# Tuning a minibinder against a DUF35 protein

The target is a DUF35 domain-containing protein from Alphaproteobacteria. Every structure and outcome here reflects how a prediction model sees the interface, and none comes from an experiment.

Target sequence: MKEQQSFAPEFEHFYDYARQGELRFPKCESCGRFHWYPMKRCPHCRSEKIGWGQVRRNGTLFSWTVVRHAFDPAFADRLPYMVGLVEFDDAPGVRFVTNLTGADAEAVHIGMELEPVFAASNDPHPLVTFRPARAVDRA

Starting design: GREDLLEAMQQMLAFVQNAAEEGEDREEAEEQLEQLFNRFFKDFKDSPEARSMYKFLKRVIKQLYQ

The 66-residue binder rests on the target through its first and third helices. On helix 1, Leu6 and Leu13 cover the target's strand residues Val83, Leu85 and Val97, while Gln10, Gln11 and Gln17 hydrogen-bond to target Trp36, Tyr37 and Arg95, respectively. Helix 3 runs from Pro48 and Glu49, near target His69 and Tyr81, through Phe56, against target Trp64, to Leu64, beside target Phe62. This design is the first template, and any candidate that improves on the template replaces it.

1. Phenylalanine in place of Pro48 and glutamine in place of Leu64 make the design far less likely to bind, by the model. At opposite ends of helix 3, the proline lies against target His69 and the leucine against target Phe62 and Arg95. The candidate has no reliable placement, and either substitution could be responsible.

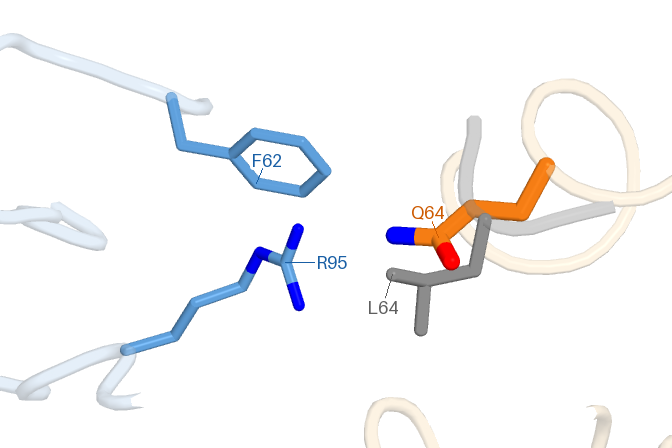
Glutamine in place of Leu64, overlaid on the template's pose near target Phe62 and Arg95, with the old side chain gray, the new one orange and target residues blue. These views use one predicted model apiece and draw its polar contacts as dashes; the description keeps to bonds found in a majority of the models.

2. With leucine in place of both Gln10 and Ala14, the modelled interaction gets much weaker. On helix 1, Gln10 hydrogen-bonds to target Trp36 and the Val97 backbone, while Ala14 only grazes that tryptophan. No trustworthy pose emerges. Leucine cannot make the glutamine's bonds, though crowding at position 14 may also contribute.

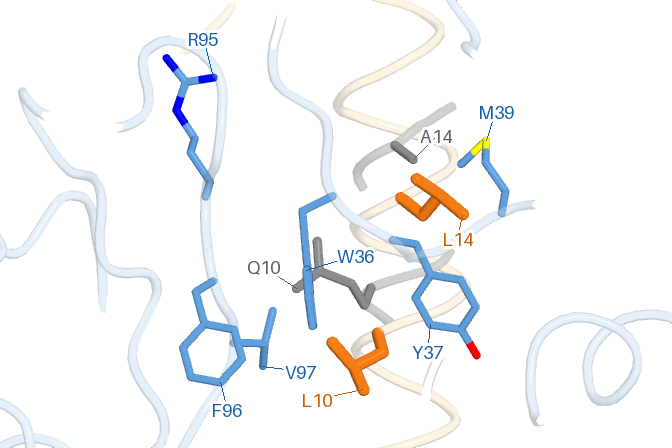
Leucine in place of Gln10 and Ala14, near target Trp36, Tyr37 and Val97.

3. Isoleucine in place of Leu6, with phenylalanine in place of Leu64, is predicted to impair binding severely. The original leucines touch target Val83 and Phe62, respectively, and the model cannot settle where this candidate sits. Both substitutions are hydrophobic, suggesting that shape matters at one or both sites.

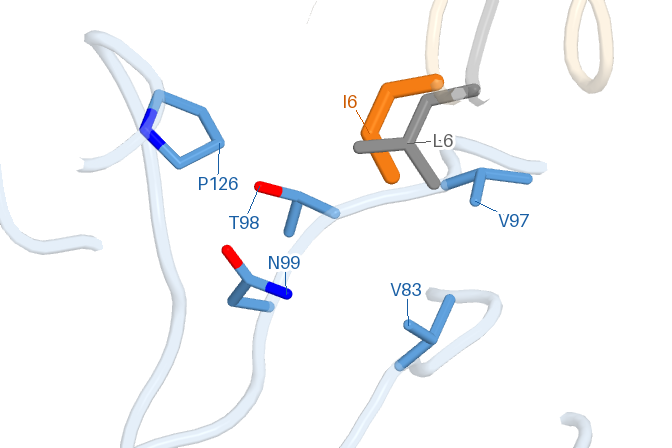
Isoleucine in place of Leu6, near target Val83, Val97 and Thr98.

4. A candidate with tyrosine in place of Glu3 is expected to be a stronger binder. In the loop before helix 1, the glutamate brushes target His125, whereas the tyrosine lightly touches target Tyr15 and Pro124. Binder Glu7 loses its packing against target Tyr37. An aromatic ring may suit these ring-bearing neighbours, but such faint contacts explain little. Tyr3 enters the template.

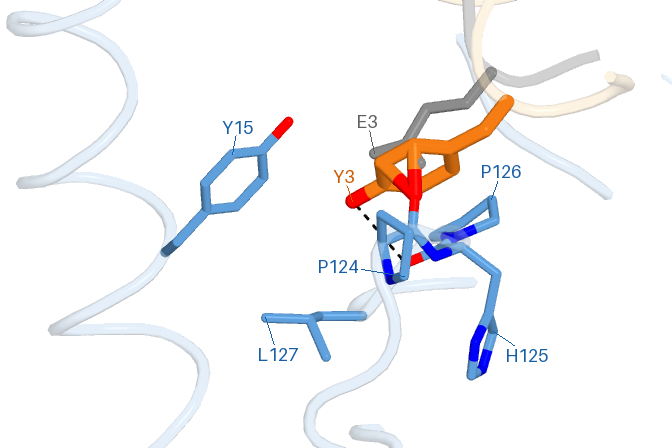
Tyrosine in place of Glu3, near target Tyr15, Pro124 and His125.

5. Lysine in place of Pro48 leaves predicted binding about the same. Both side chains rest against target His69, so that contact apparently does not need proline's ring. The template keeps Pro48.

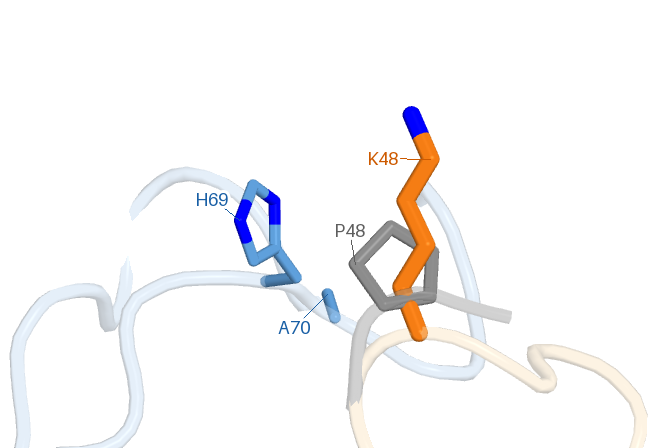
Lysine in place of Pro48, beside target His69 and Ala70.

6. Glutamine in place of Leu13 and aspartate in place of Gln17 make binding much less likely, by the model. In the template, Leu13 meets target Leu85, and Gln17 hydrogen-bonds to target Arg95 and the Gly93 backbone. The candidate's position is uncertain. Burying a polar amide against leucine could be costly, but this pair does not separate the two effects.

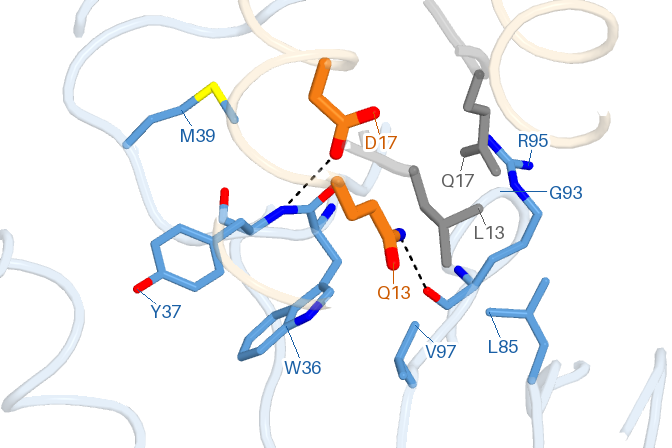
Glutamine in place of Leu13 and aspartate in place of Gln17, near target Leu85, Gly93 and Arg95.

7. With glutamine in place of Tyr3 and threonine in place of Glu21, the modelled interaction gets weaker. Gln3 gains a hydrogen bond to target Tyr15, while position 21 stays at the fringe, near target Arg33. Helix 1 adds some packing, but binder Phe56 loses target Leu85. Removing the aromatic ring may matter, although these mixed changes give no clear explanation.

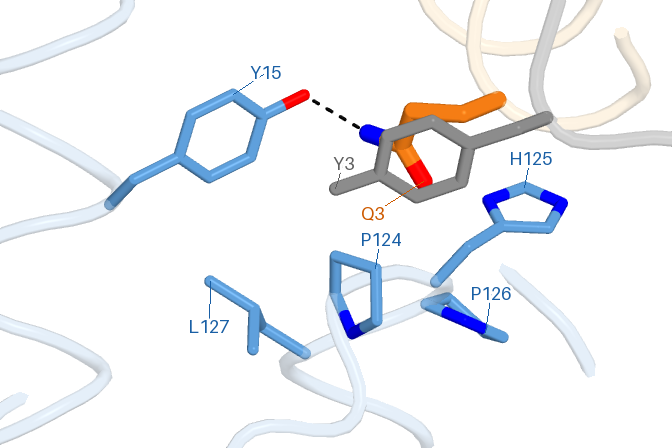
Glutamine in place of Tyr3, near target Tyr15 and Pro124.

8. Lysine in place of Leu5, together with valine in place of Leu13, is predicted to improve binding. Where Leu5 only skims target Tyr81, Lys5 lies against target Phe71. Val13 keeps the contact with target Leu85 and adds Val97, though binder Phe56 loses its own contact with that leucine. The lysine's long carbon chain, the valine's compact shape or both may help. Both are carried forward.

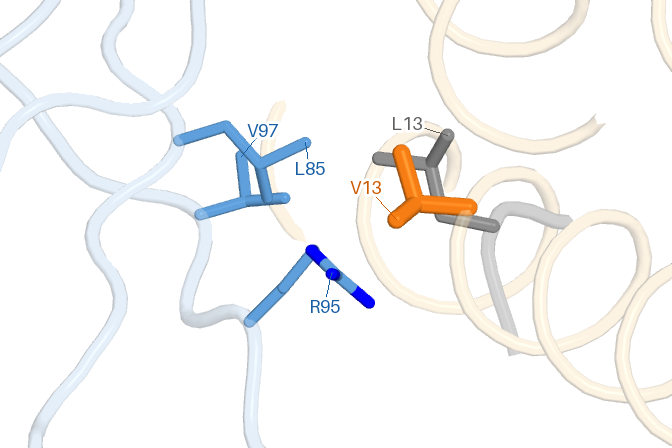
Valine in place of Leu13, beside target Leu85, Arg95 and Val97.

9. Given lysine in place of Arg2 and aspartate in place of Gln17, the design is about as likely to bind as the template, by the model. Position 2 shifts a glancing contact from target His125 to Phe75. Asp17 trades the glutamine's hydrogen bonds for a salt bridge with target Arg95, apparently an even exchange. This points toward Gln13 as the problem in candidate 6. Neither substitution is kept.

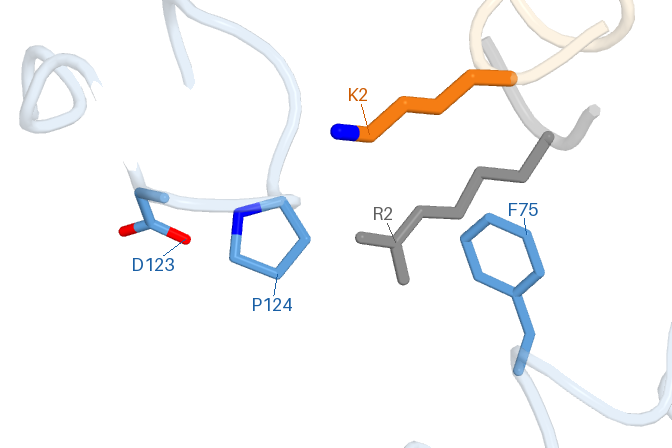
Lysine in place of Arg2, with the template overlaid on the new pose, near target Phe75, Asp123 and Pro124.

10. Phenylalanine in place of Glu7 and threonine in place of Phe56 are expected to give a far weaker binder. Glu7 has only marginal contact with target Phe11 and Tyr37, but Phe56 spreads across the target strand from Ser63 to Thr65. The model finds no dependable pose. A small threonine probably cannot cover that strand, though new bulk at position 7 could also interfere.

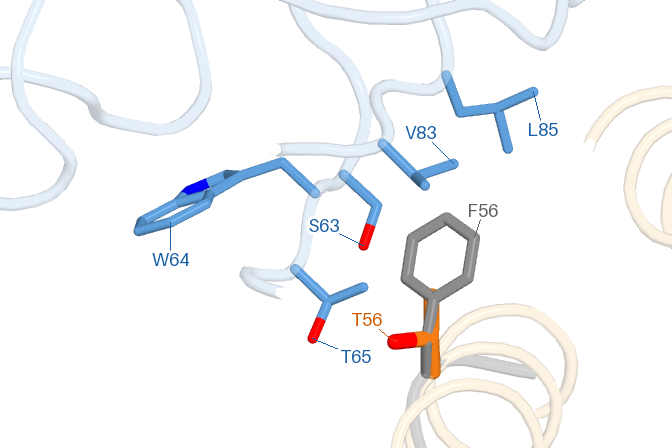
Threonine in place of Phe56, overlaid on the template's pose near target Ser63, Trp64 and Thr65.

11. With phenylalanine in place of Tyr3 and methionine in place of Leu6, the modelled interaction hardly changes. In this template, Tyr3 lies against target His125 and Pro126 and hydrogen-bonds to the histidine's backbone. Phe3 makes no lasting contact. Met6 retains target Val83 and Thr98 and adds Val97, so gains may offset losses. The template stands.

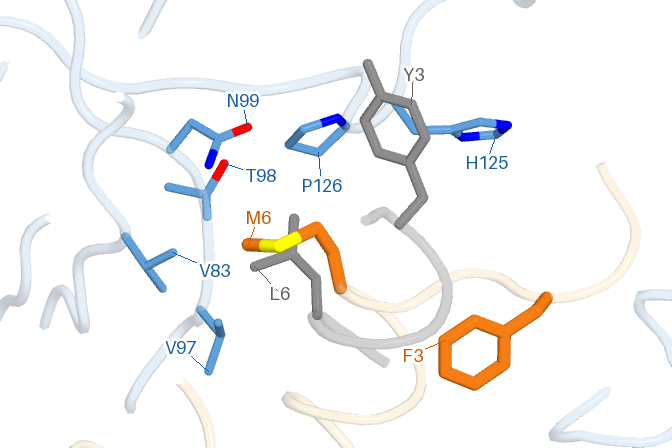
Methionine in place of Leu6 and phenylalanine in place of Tyr3, near target Val83, Val97, His125 and Pro126.

12. Isoleucine in place of Val13 and alanine in place of Ser47 are predicted to impair binding. Like valine, Ile13 touches target Leu85 and Val97, while Ala47, in the loop before helix 3, makes fuller contact with target Phe71. Some packing is gained elsewhere, but binder Gln17 and Glu49 no longer press against target Arg95 and Ala70, respectively. A subtly altered fit may be the cause, and either substitution could produce it.

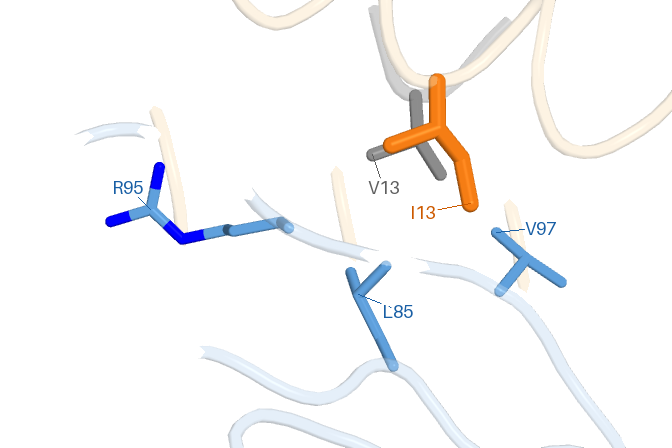
Isoleucine in place of Val13, beside target Leu85, Arg95 and Val97.

13. Glutamine in place of Glu49 makes the design far less likely to bind, by the model. Early in helix 3, the glutamate hydrogen-bonds to target Tyr81 and the Phe71 backbone. Glutamine bonds to the target's Ala70 backbone instead and loses Val67. The pose shifts, taking binder Tyr3 off target Pro126 and binder Leu6 off target Val83. The carboxylate, with two oxygens that accept hydrogen bonds, seems to anchor the binder in a way the amide cannot.

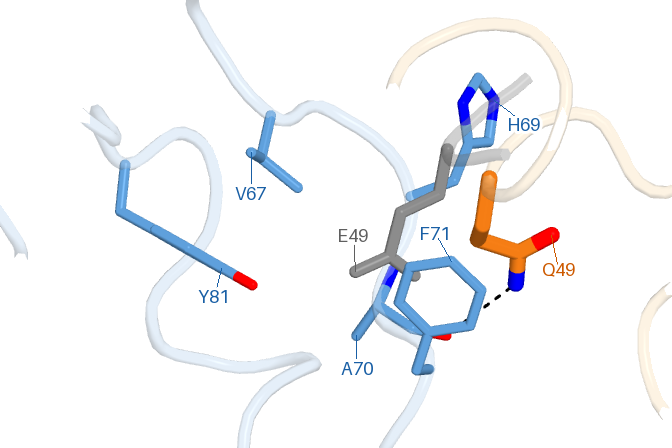
Glutamine in place of Glu49, near target Ala70, Phe71 and Tyr81.

14. With methionine in place of Gln11 and lysine in place of Gln63, the modelled interaction gets stronger. Met11 gives up a hydrogen bond to target Tyr37 but stays against its ring and reaches target Phe7 and Ala8. Lys63 preserves the packing and backbone bond at target Phe62, dropping the bond to Ser63. Binder Glu7 and Gln10 gain aromatic contacts as Tyr3 and Leu6 lose some packing. Methionine's fit among nonpolar groups is a plausible cause, though it is not tested alone. Both substitutions join the template.

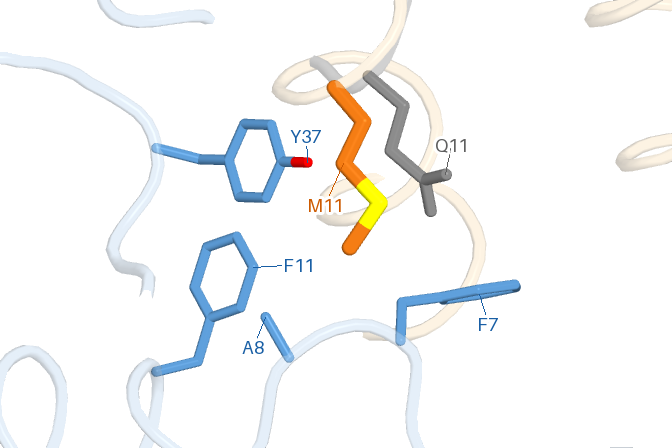
Methionine in place of Gln11, among target Phe7, Ala8, Phe11 and Tyr37.

15. A candidate with aspartate in place of Gln17 and glutamine in place of Glu49 is expected to be a much weaker binder. Binder Asp17 and Glu21 form salt bridges with target Arg95 and Arg33, respectively, yet Gln49 again loses target Tyr81 and Val67. Candidates 9 and 13 suggest that the damage comes from position 49.

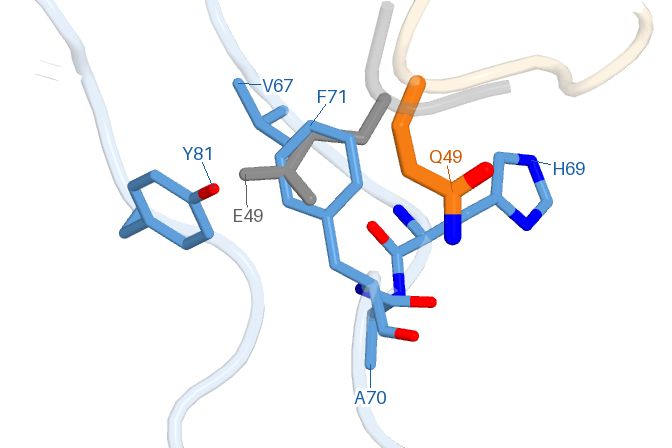
Glutamine in place of Glu49, near target Val67, His69 and Tyr81.

16. Asparagine in place of Gln10 and glutamine in place of Val13 are predicted to impair binding greatly. Both original residues contact target Val97, and the candidate cannot be placed with confidence. Asparagine may be too short to bridge target Trp36 and the Val97 backbone, while Gln13 again brings a polar group to a hydrophobic patch.

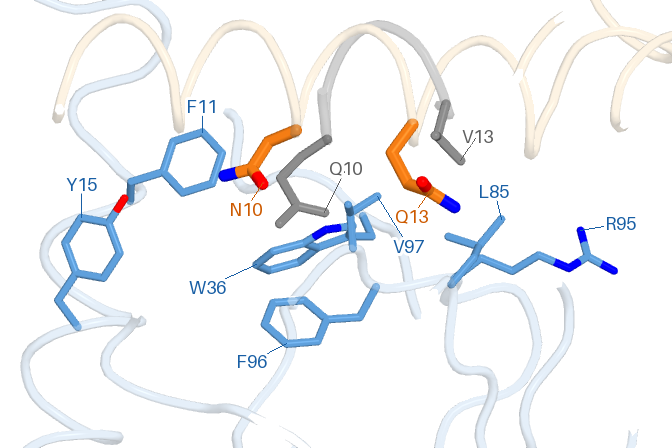
Asparagine in place of Gln10 and glutamine in place of Val13, overlaid on the template's pose near target Trp36, Leu85 and Val97.

17. With isoleucine in place of Met53 and lysine in place of Leu64, the modelled interaction gets far weaker. These helix 3 positions cover target Val83 and Phe62 in the template, but the candidate has no convincing pose. Branching at 53 or charge at 64 could disturb the fit. All three candidates that replace Leu64 fare poorly, although each carries a second substitution.

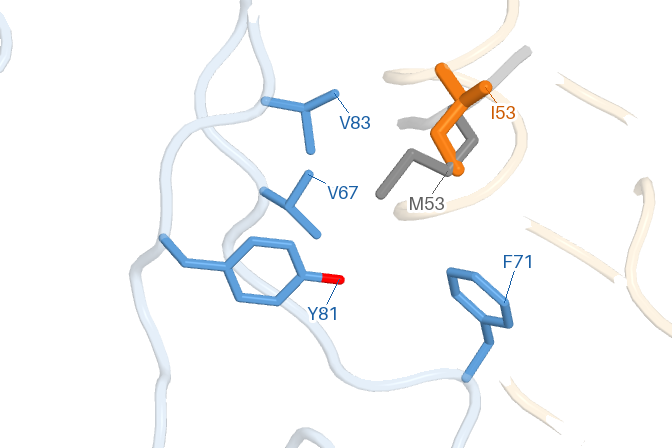
Isoleucine in place of Met53, near target Val67, Phe71, Tyr81 and Val83.

Candidate 14 is the best design overall. It carries Tyr3, Lys5, Met11, Val13 and Lys63, has a confidently predicted interface, and is expected to be a far stronger binder than the starting design.

Final sequence: GRYDKLEAMQMMVAFVQNAAEEGEDREEAEEQLEQLFNRFFKDFKDSPEARSMYKFLKRVIKKLYQ

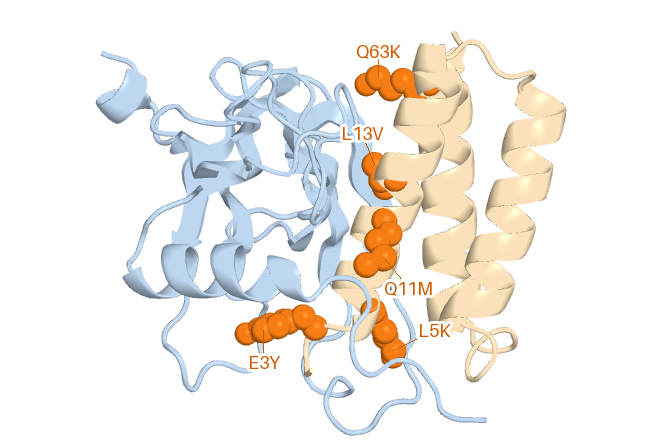
The final complex, with the target pale blue, the binder pale orange and the side chains that differ from the start as orange spheres.

For this target, the predictions favor precise hydrogen bonds set among well-fitted hydrophobic side chains. The clearest requirement is glutamate at binder position 49, bonded to target Tyr81. Glutamine at 10, linking target Trp36 and the Val97 backbone, also appears important, though that evidence comes from paired substitutions.

Around these anchors, the favored binder has tyrosine at 3, methionine at 11 by target Phe7 and Tyr37, and valine at 13 on target Leu85 and Val97. It retains Leu6, Met53, Phe56 and Leu64 against the target's strands. Binder positions 2 and 48 appear to tolerate lysine, 6 methionine and 17 aspartate.

The predictions argue against an amide at 49 and, less directly, against replacing Gln10, putting a polar group at 13, shrinking Phe56 or exchanging Leu64. An added hydrogen bond or salt bridge elsewhere is no assurance of better predicted binding.